Redesigning a three-helix face against a DinB-like domain

The surface the binder covers is a groove-like patch of mixed character: greasy side chains, several histidines, and a loop that exposes its own backbone. It belongs to a DinB-like domain-containing protein from Chitinophagaceae.

Target sequence: MENAIDKAHFLQNEYTKKIAQIPAGTAPKWGKMNVQQMIEHMSDYVRIANGRTAMEIVTEEGMIPRMQAFLASDKPFKENTPNVLMADTPPPVRNESHEAAIAELQGEVDHFIHVHTTQPDTTLANPFFGHLNFEQQLQLLYKHSTHHLRQFGVE
Starting binder, a 93-residue minibinder: LEDLLKKLKNLSGDKKNPQLKLDIMAFDAEQIVSFFLDDADDDDNNPDDKEKALEEIYKFFADFFPYMSEEQRKKAIAFLERLLEEFEEKKKQ

This is the structural model for those sequences.
Amino acid sequence: MENAIDKAHFLQNEYTKKIAQIPAGTAPKWGKMNVQQMIEHMSDYVRIANGRTAMEIVTEEGMIPRMQAFLASDKPFKENTPNVLMADTPPPVRNESHEAAIAELQGEVDHFIHVHTTQPDTTLANPFFGHLNFEQQLQLLYKHSTHHLRQFGVE
Amino acid sequence: LEDLLKKLKNLSGDKKNPQLKLDIMAFDAEQIVSFFLDDADDDDNNPDDKEKALEEIYKFFADFFPYMSEEQRKKAIAFLERLLEEFEEKKKQ
């Protein structure tokens, strides 16, 4: 397992470089997103963690500790879920190119790191996991980012 | 479990859309359900542990249900019905 410093370094300095190695036409090993849809999905997801997208907590308060315990586990996200809630058609891409999508994602990651390093007591709401501090956000983003790299055949 | 499912179906008129972007969060919901299913798939053959895990899944979906689209609600209900059937099938073995 990597510590919080290693996860932050990976997200800010390595993640988009690894994404750039994926040919744009690469088919996913599971799920329905193409590469650019995955990149834009990750940008949307990071905006929750960096505060640019404000979210309401939907999980009942008594369940939050259970959800945070799941998040704290070192188990990677599962590759073959029941797929009961994912849309049949992923959202259409918004960037004109693969490179523009990567640049957007890098910007959101940079902002995520900036927010939490300049205001280290910041907690931000996640709809399912509750109010998360920097270490918890890093754990979540690390699980999510590495999951999608594996989805497209990258370690 | 059947009572929780009936209550969930009766929530159909309460649709909320404040700031929650379901297509973004559907991935997390799938992972949470899969996590609870792993607890329910304990091989100790204790139906009480499996029933508690299934109740957690239903309660999680109840929290999330008002934010779902009509199509997502139909998929969620169908999934929960299938899950209940599988649980009841195992109890008969």
């Amino acid at each position: 397992m990597e510590n919080a410093i290693d996860k932050a370094h990976f997200l800010q300095n390595e993640y988009t470089k690894k994404i750039a190695q994926i040919p744009a036409g690469t088919a996913p090993k599971w799920g329905k997103m193409n590469v650019q849809q995955m990149i834009e999905h990750m940008s949307d997801y990071v905006r929750i963690a960096n505060g640019r997208t404000a979210m309401e907590i939907v999980t009942e308060e008594g369940m939050i500790p259970r959800m945070q315990a799941f998040l704290a586990s070192d188990k990677p996200f599962k590759e073959n879920t029941p797929n009961v809630l994912m849309a049949d058609t992923p959202p259409p891409v918004r960037n004109e190119s693969h490179e523009a999508a990567i640049a957007e994602l890098q910007g959101e990651v940079d902002h995520f790191i900036h927010v939490h390093t300049t205001q280290p007591d910041t907690t931000l709401a996640n709809p399912f996991f509750g109010h998360l501090n920097f270490e918890q956000q890093l754990q979540l983003l690390y699980k999510h980012s590495t999951h999608h790299l594996r989805q497209f055949g990258v370690e | 479990l059947e009572d929780l499912l009936k209550k969930l179906k009766n929530l159909s008129g309460d649709k909320k859309n404040p700031q929650l972007k379901l297509d973004i969060m559907a991935f997390d919901a799938e992972q949470i359900v899969s996590f609870f299913l792993d607890d329910a798939d304990d091989d100790d053959n204790n139906p009480d542990d499996k029933e508690k895990a299934l109740e957690e899944i239903y309660k999680f979906f109840a929290d999330f249900f008002p934010y779902m689209s009509e199509e997502q609600r139909k998929k969620a209900i169908a999934f929960l019905e299938r899950l209940l059937e599988e649980f009841e099938e195992k109890k008969k073995q």

All structures and outcomes here are computed by a structure prediction model; no experiment has tested them.

On the target, M63, R66, M67 and F70 line one side, D44, Y45 and I48 another, and F128 sits centrally. The loop from K78 to D88 runs along the edge. The binder's helix 2 does most of the work: I24, F27, I32 and F36 supply grease, D28 bonds to the target's Y45, and E30 reaches the loop backbone. Helix 3 adds F60, F64 and E56, which forms a salt bridge with the target's R66. Helix 4 adds K75, paired with the target's D88. Each mutant below is compared with the baseline, the best design so far.

1. The first mutant combines three helix 2 edits, E30->Y, S34->N and F35->Q. Predicted binding is improved, and it becomes the baseline. E30 had hydrogen-bonded to the backbone of the target's N83, V84 and L85; Y30 lies against T81, N83 and V84 and bonds to the backbone of P82. N34 now rests on K78, while Q35 keeps F70 but leaves R66. The contacts don't show which edit brings the gain.

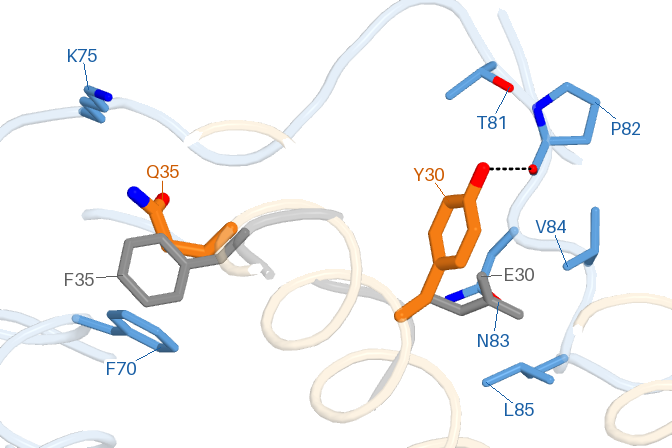
Close-up of E30->Y and F35->Q near the target's F70, T81, P82, N83 and V84, with old side chains gray, new ones orange and target residues blue. Each close-up shows one of several predicted models, with close polar atoms joined by dashes; the text goes by what most predictions agree on, which may be fewer bonds.

2. Next come F64->A on helix 3 and K75->M on helix 4. This mutant underperforms the baseline in silico, so the baseline stands. F64 had covered the target's F128, which A64 scarcely reaches. M75 touches L85 and M86 but cannot keep K75's salt bridge with D88. Lost aromatic bulk and lost positive charge are both plausible causes, and the pair can't be separated.

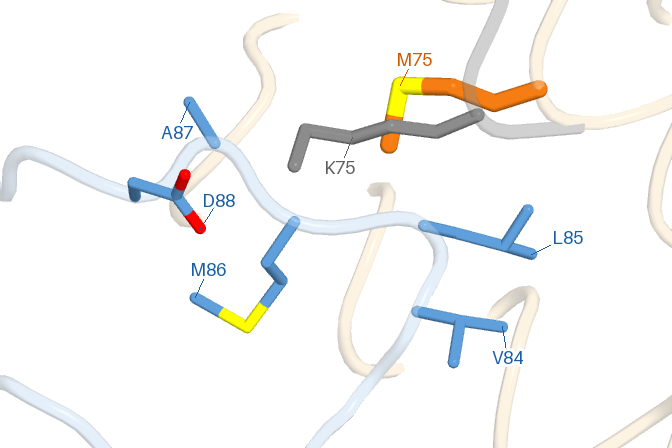
Close-up of K75->M near the target's V84, L85, M86, A87 and D88.

3. Another mutant pairs Q19->E, in the loop before helix 2, with K75->Q. Predicted binding is essentially unchanged, and the baseline is kept. E19 loses Q19's faint touch on the target's T53, A54 and M55. Q75 gives up the salt bridge with D88 and only grazes V84 and L85. Small new contacts from L20, L22 and M25 to E56, P127 and Y45 may compensate.

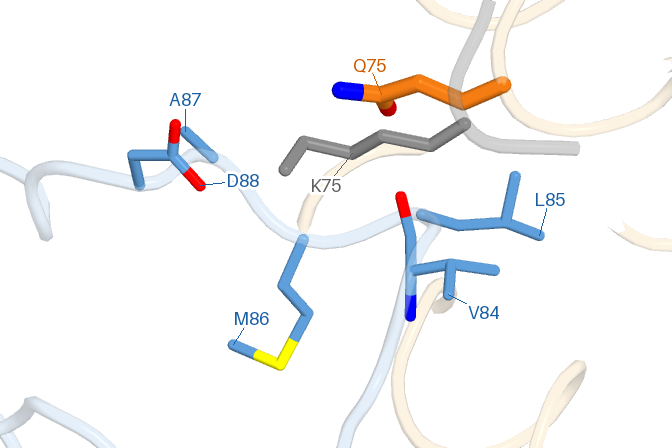
Close-up of K75->Q near the target's V84, L85, M86, A87 and D88.

4. Here A26->K on helix 2 joins F64->N on helix 3. Predicted binding is much weaker, and the edits are dropped. A26 is a small residue set against the target's L85 and M86, with its backbone bonded to N83; F64 covers F128. The model places neither new side chain reliably, so their contacts can't be read. A long charged chain probably suits A26's greasy surroundings poorly.

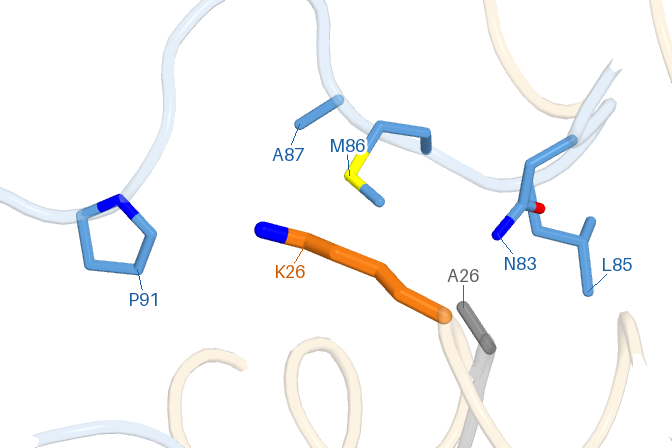
Close-up of A26->K near the target's N83, L85, M86, A87 and P91.

5. Three edits follow: D28->T and Q31->N on helix 2, and Q72->R on helix 4. The mutant is predicted to bind less well than the baseline, which remains. T28 keeps the hydrogen bond to the target's Y45 and touches F128 and F129. N31 retains Q31's contacts with F77 and the backbone of K78. R72 even gains a bond to the backbone of L85 and rests on L85, M86 and A87. The contacts therefore don't explain the drop.

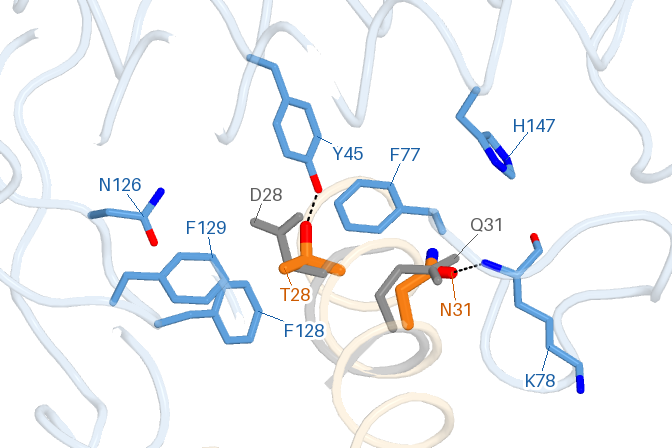
Close-up of D28->T and Q31->N near the target's Y45, F77, K78, F128 and F129.

6. This mutant carries Y30->Q, Q31->N and K75->R. It outperforms the baseline in silico and replaces it. Q30 bonds to T81's side chain and to the backbone of T81 and P82. N31 keeps F77 but drops its bond to K78. R75 trades the salt bridge with D88 for bonds to the backbone of V84 and M86. Long polar side chains probably suit this exposed loop backbone, though the three edits share the credit. F27 also shifts, from F77 toward M33, H41 and H148.

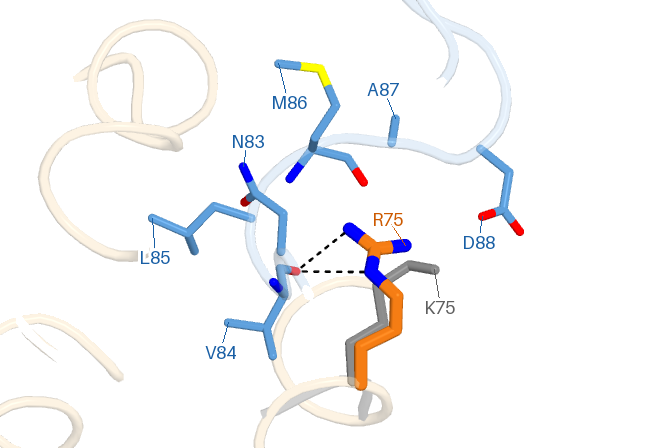
Close-up of K75->R near the target's V84, L85, M86 and D88.

7. D63->Y and F64->H on helix 3 are combined with R75->S on helix 4. Predicted binding is strongly reduced, and the baseline holds. Y63 bonds to the target's E60 but leaves T59. H64 keeps V58 and F128 yet loses L85. S75 hardly meets V84 and makes none of R75's backbone bonds; serine is probably too short for this position. The other two edits may contribute as well.

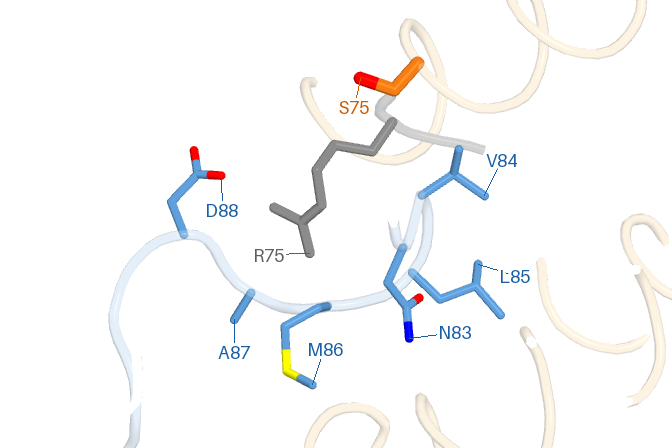
Close-up of R75->S near the target's V84, L85, M86 and D88.

8. D28->T returns, now with E56->D on helix 3 and F79->L on helix 4. Predicted binding is weaker, so nothing carries forward. In the current baseline, D28 bonds to the target's Y45, N126 and H144; T28 makes none of these bonds and only touches F128 and F129. D56 retains the salt bridge with R66. L79 loses P82 and most of its hold on V84. The lost polar network around D28 is a likely contributor.

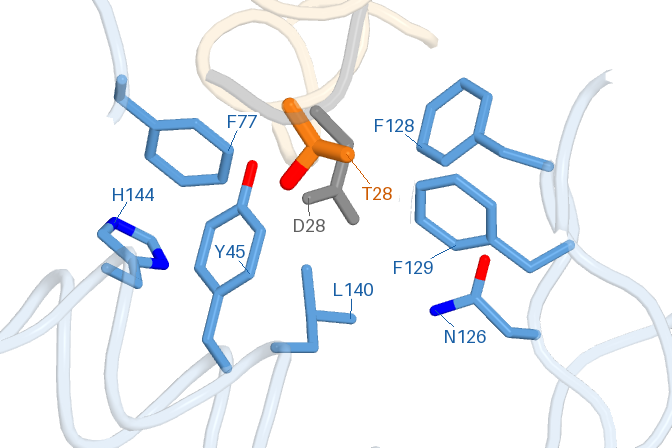
Close-up of D28->T near the target's Y45, N126, F128, F129 and H144.

9. Two neighbours on helix 2 change together, F27->D and D28->T. The outcome is reduced predicted binding, and the baseline is retained. F27 had lain against the target's M33, H41, M86 and H148. D27 bonds to H41, N83 and H148 but abandons both methionines. T28 keeps Y45 and loses N126 and H144. The new polar bonds probably don't repay the lost aromatic surface.

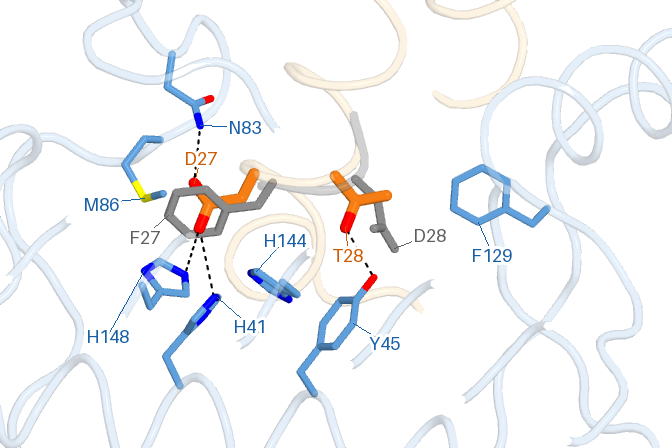
Close-up of F27->D and D28->T near the target's H41, Y45, N83, M86, H144 and H148.

10. The next pair is Q19->K in the loop before helix 2 and D63->A on helix 3. Predicted binding is stronger, and this mutant becomes the baseline. Q19 had only brushed the target's M55; K19 rests on it, and its backbone pairs with that of E56. A63 gives up T59 and the bond to E60's backbone, and L20 gains V58. Lysine's longer chain plausibly covers M55 better, but the effect of D63->A can't be isolated.

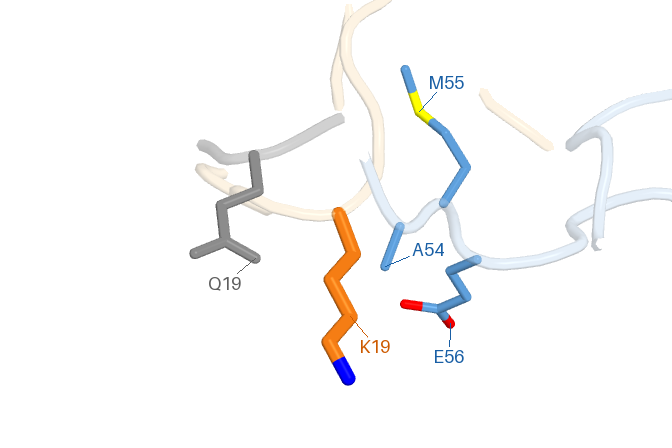
Close-up of Q19->K near the target's A54, M55 and E56.

11. Helix 3 takes three edits, A53->N, E56->D and I57->L. The mutant underperforms in silico, and the baseline stays. N53 gains a hydrogen bond to the target's R66, and D56 keeps its salt bridge there. Residue 57 has no steady target contact in either form. Elsewhere, N17 loses E56, L22 loses L85, and A26 loses its backbone bond to N83. These losses fit the drop without showing which edit causes it.

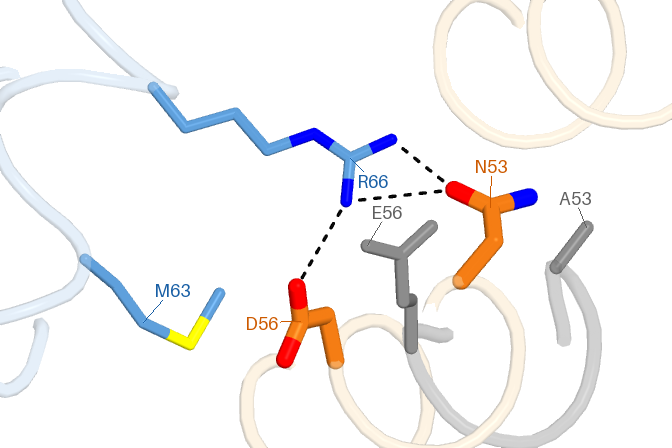
Close-up of E56->D and A53->N near the target's M63 and R66.

12. F27->D is now tried with F64->I. Predicted binding falls, so both phenylalanines remain in the baseline. D27 bonds to the target's H41 and H148 and touches H144, but again leaves M33 and M86. I64 holds F128 while losing V58 and L85. K19 also loses M55 and E56. Replacing two aromatic rings with smaller side chains probably leaves greasy target surface less well covered.

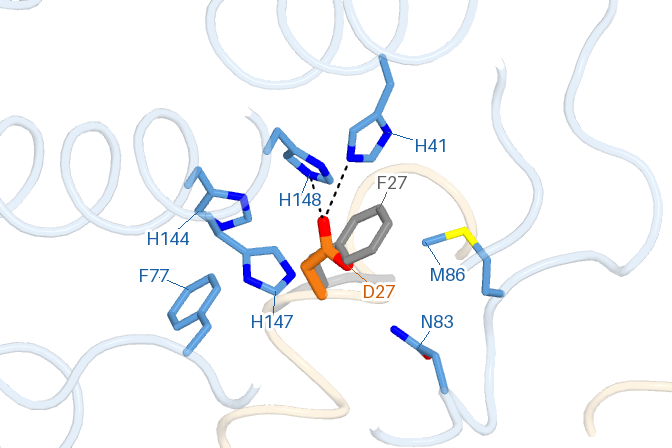
Close-up of F27->D near the target's H41, M86, H144 and H148.

13. D14->Q in a loop, E56->D on helix 3 and M68->L in the loop after it form the next mutant. Predicted binding is weaker than the baseline's, and the baseline continues. Residue 14 has no steady target contact before or after. D56 still pairs with the target's R66, and L68 still rests on L85. The edited positions thus look almost unchanged, though F27 moves from M33 and H41 toward F77, H144 and H147. The contacts offer no clear cause.

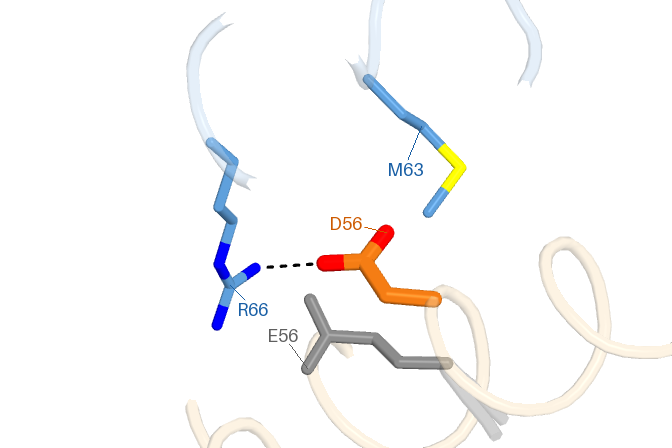
Close-up of E56->D near the target's M63 and R66.

14. Three helix 2 edits, I24->L, D28->T and D41->Q, are made together. Predicted binding is greatly reduced, and none is kept. L24 holds the target's D44 and Y45 and adds I48. T28 keeps Y45 but loses N126 and H144. Residue 41 has no steady target contact in either form. K19 also drops away from M55 and E56. Losing D28's charge and two of its bonds may matter here.

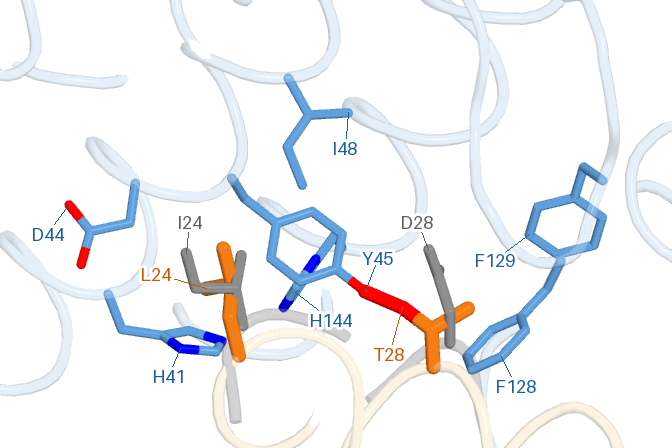
Close-up of D28->T and I24->L near the target's D44, Y45, I48, F128 and H144.

15. A29->F and D39->Y on helix 2 are joined by M68->I in the loop after helix 3. The mutant falls far below the baseline in silico, and the baseline survives. F29 keeps the target's L85 and F128 and adds V84. Y39 loses D39's salt bridge with R66, while I68 still meets L85. K19 and K21 both leave M55. The uncharged tyrosine cannot replace that salt bridge, a probable part of the loss; F29's bulk may be another.

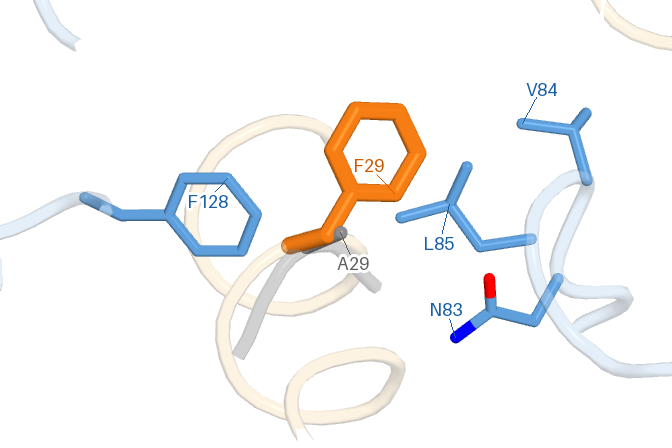
Close-up of A29->F near the target's V84, L85 and F128.

16. D3->E on helix 1 accompanies E56->D on helix 3. Predicted binding is reduced, and the baseline is unchanged. Residue 3 makes no steady target contact in either form, so E56->D is the likelier cause. Yet D56 keeps the salt bridge with the target's R66. The visible losses lie elsewhere: K19 from M55, D28 from N126, and F60 from M67. Aspartate's shorter side chain may hold R66 less favourably.

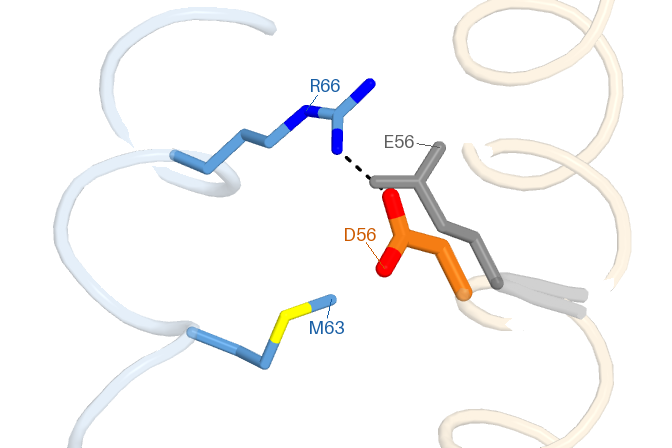
Close-up of E56->D near the target's M63 and R66.

The best design overall is the mutant from paragraph 10. It differs from the start by Q19->K, E30->Q, Q31->N, S34->N, F35->Q, D63->A and K75->R, and its predicted binding is far stronger.

Final binder: LEDLLKKLKNLSGDKKNPKLKLDIMAFDAQNIVNQFLDDADDDDNNPDDKEKALEEIYKFFAAFFPYMSEEQRKRAIAFLERLLEEFEEKKKQ

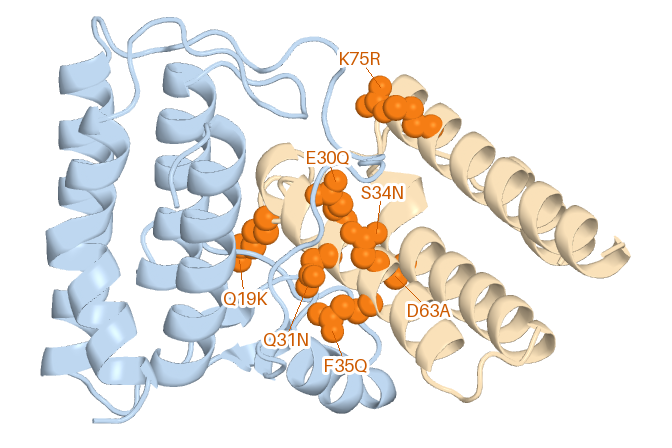
The whole final complex, with the target pale blue, the binder pale orange and the side chains that differ from the start shown as orange spheres.

What this target wants from a binder, as far as the predictions favor it, is grease at the centre and well-placed polar groups at the edges. Keep aromatic side chains at F27 and F64, facing the target's methionines, histidines and F128. Every replacement tried at either position accompanies a predicted loss, though always alongside another edit.

Keep D28, which reaches Y45, N126 and H144. Threonine there is unfavourable in every mutant that carries it, again never alone. Keep E56 as well: its shortening to aspartate always coincides with weaker predicted binding, even though the salt bridge with R66 survives.

Along the loop from T81 to D88, favor long polar side chains that can bond to the backbone. Q30 and R75 arrive together in an improved mutant. At position 75, serine and methionine appear in weaker mutants, while glutamine appears in one that matches its baseline, so charge alone may not decide. At position 19, lysine over M55 looks promising, with D63->A sharing the credit.

Avoid a long charged chain at A26, and be wary of bulk at A29 or of losing D39's charge; each belongs to a much weaker mutant, but none was tested alone. Finally, don't judge an edit by its contact count: several mutants gain contacts and are still predicted to bind less well.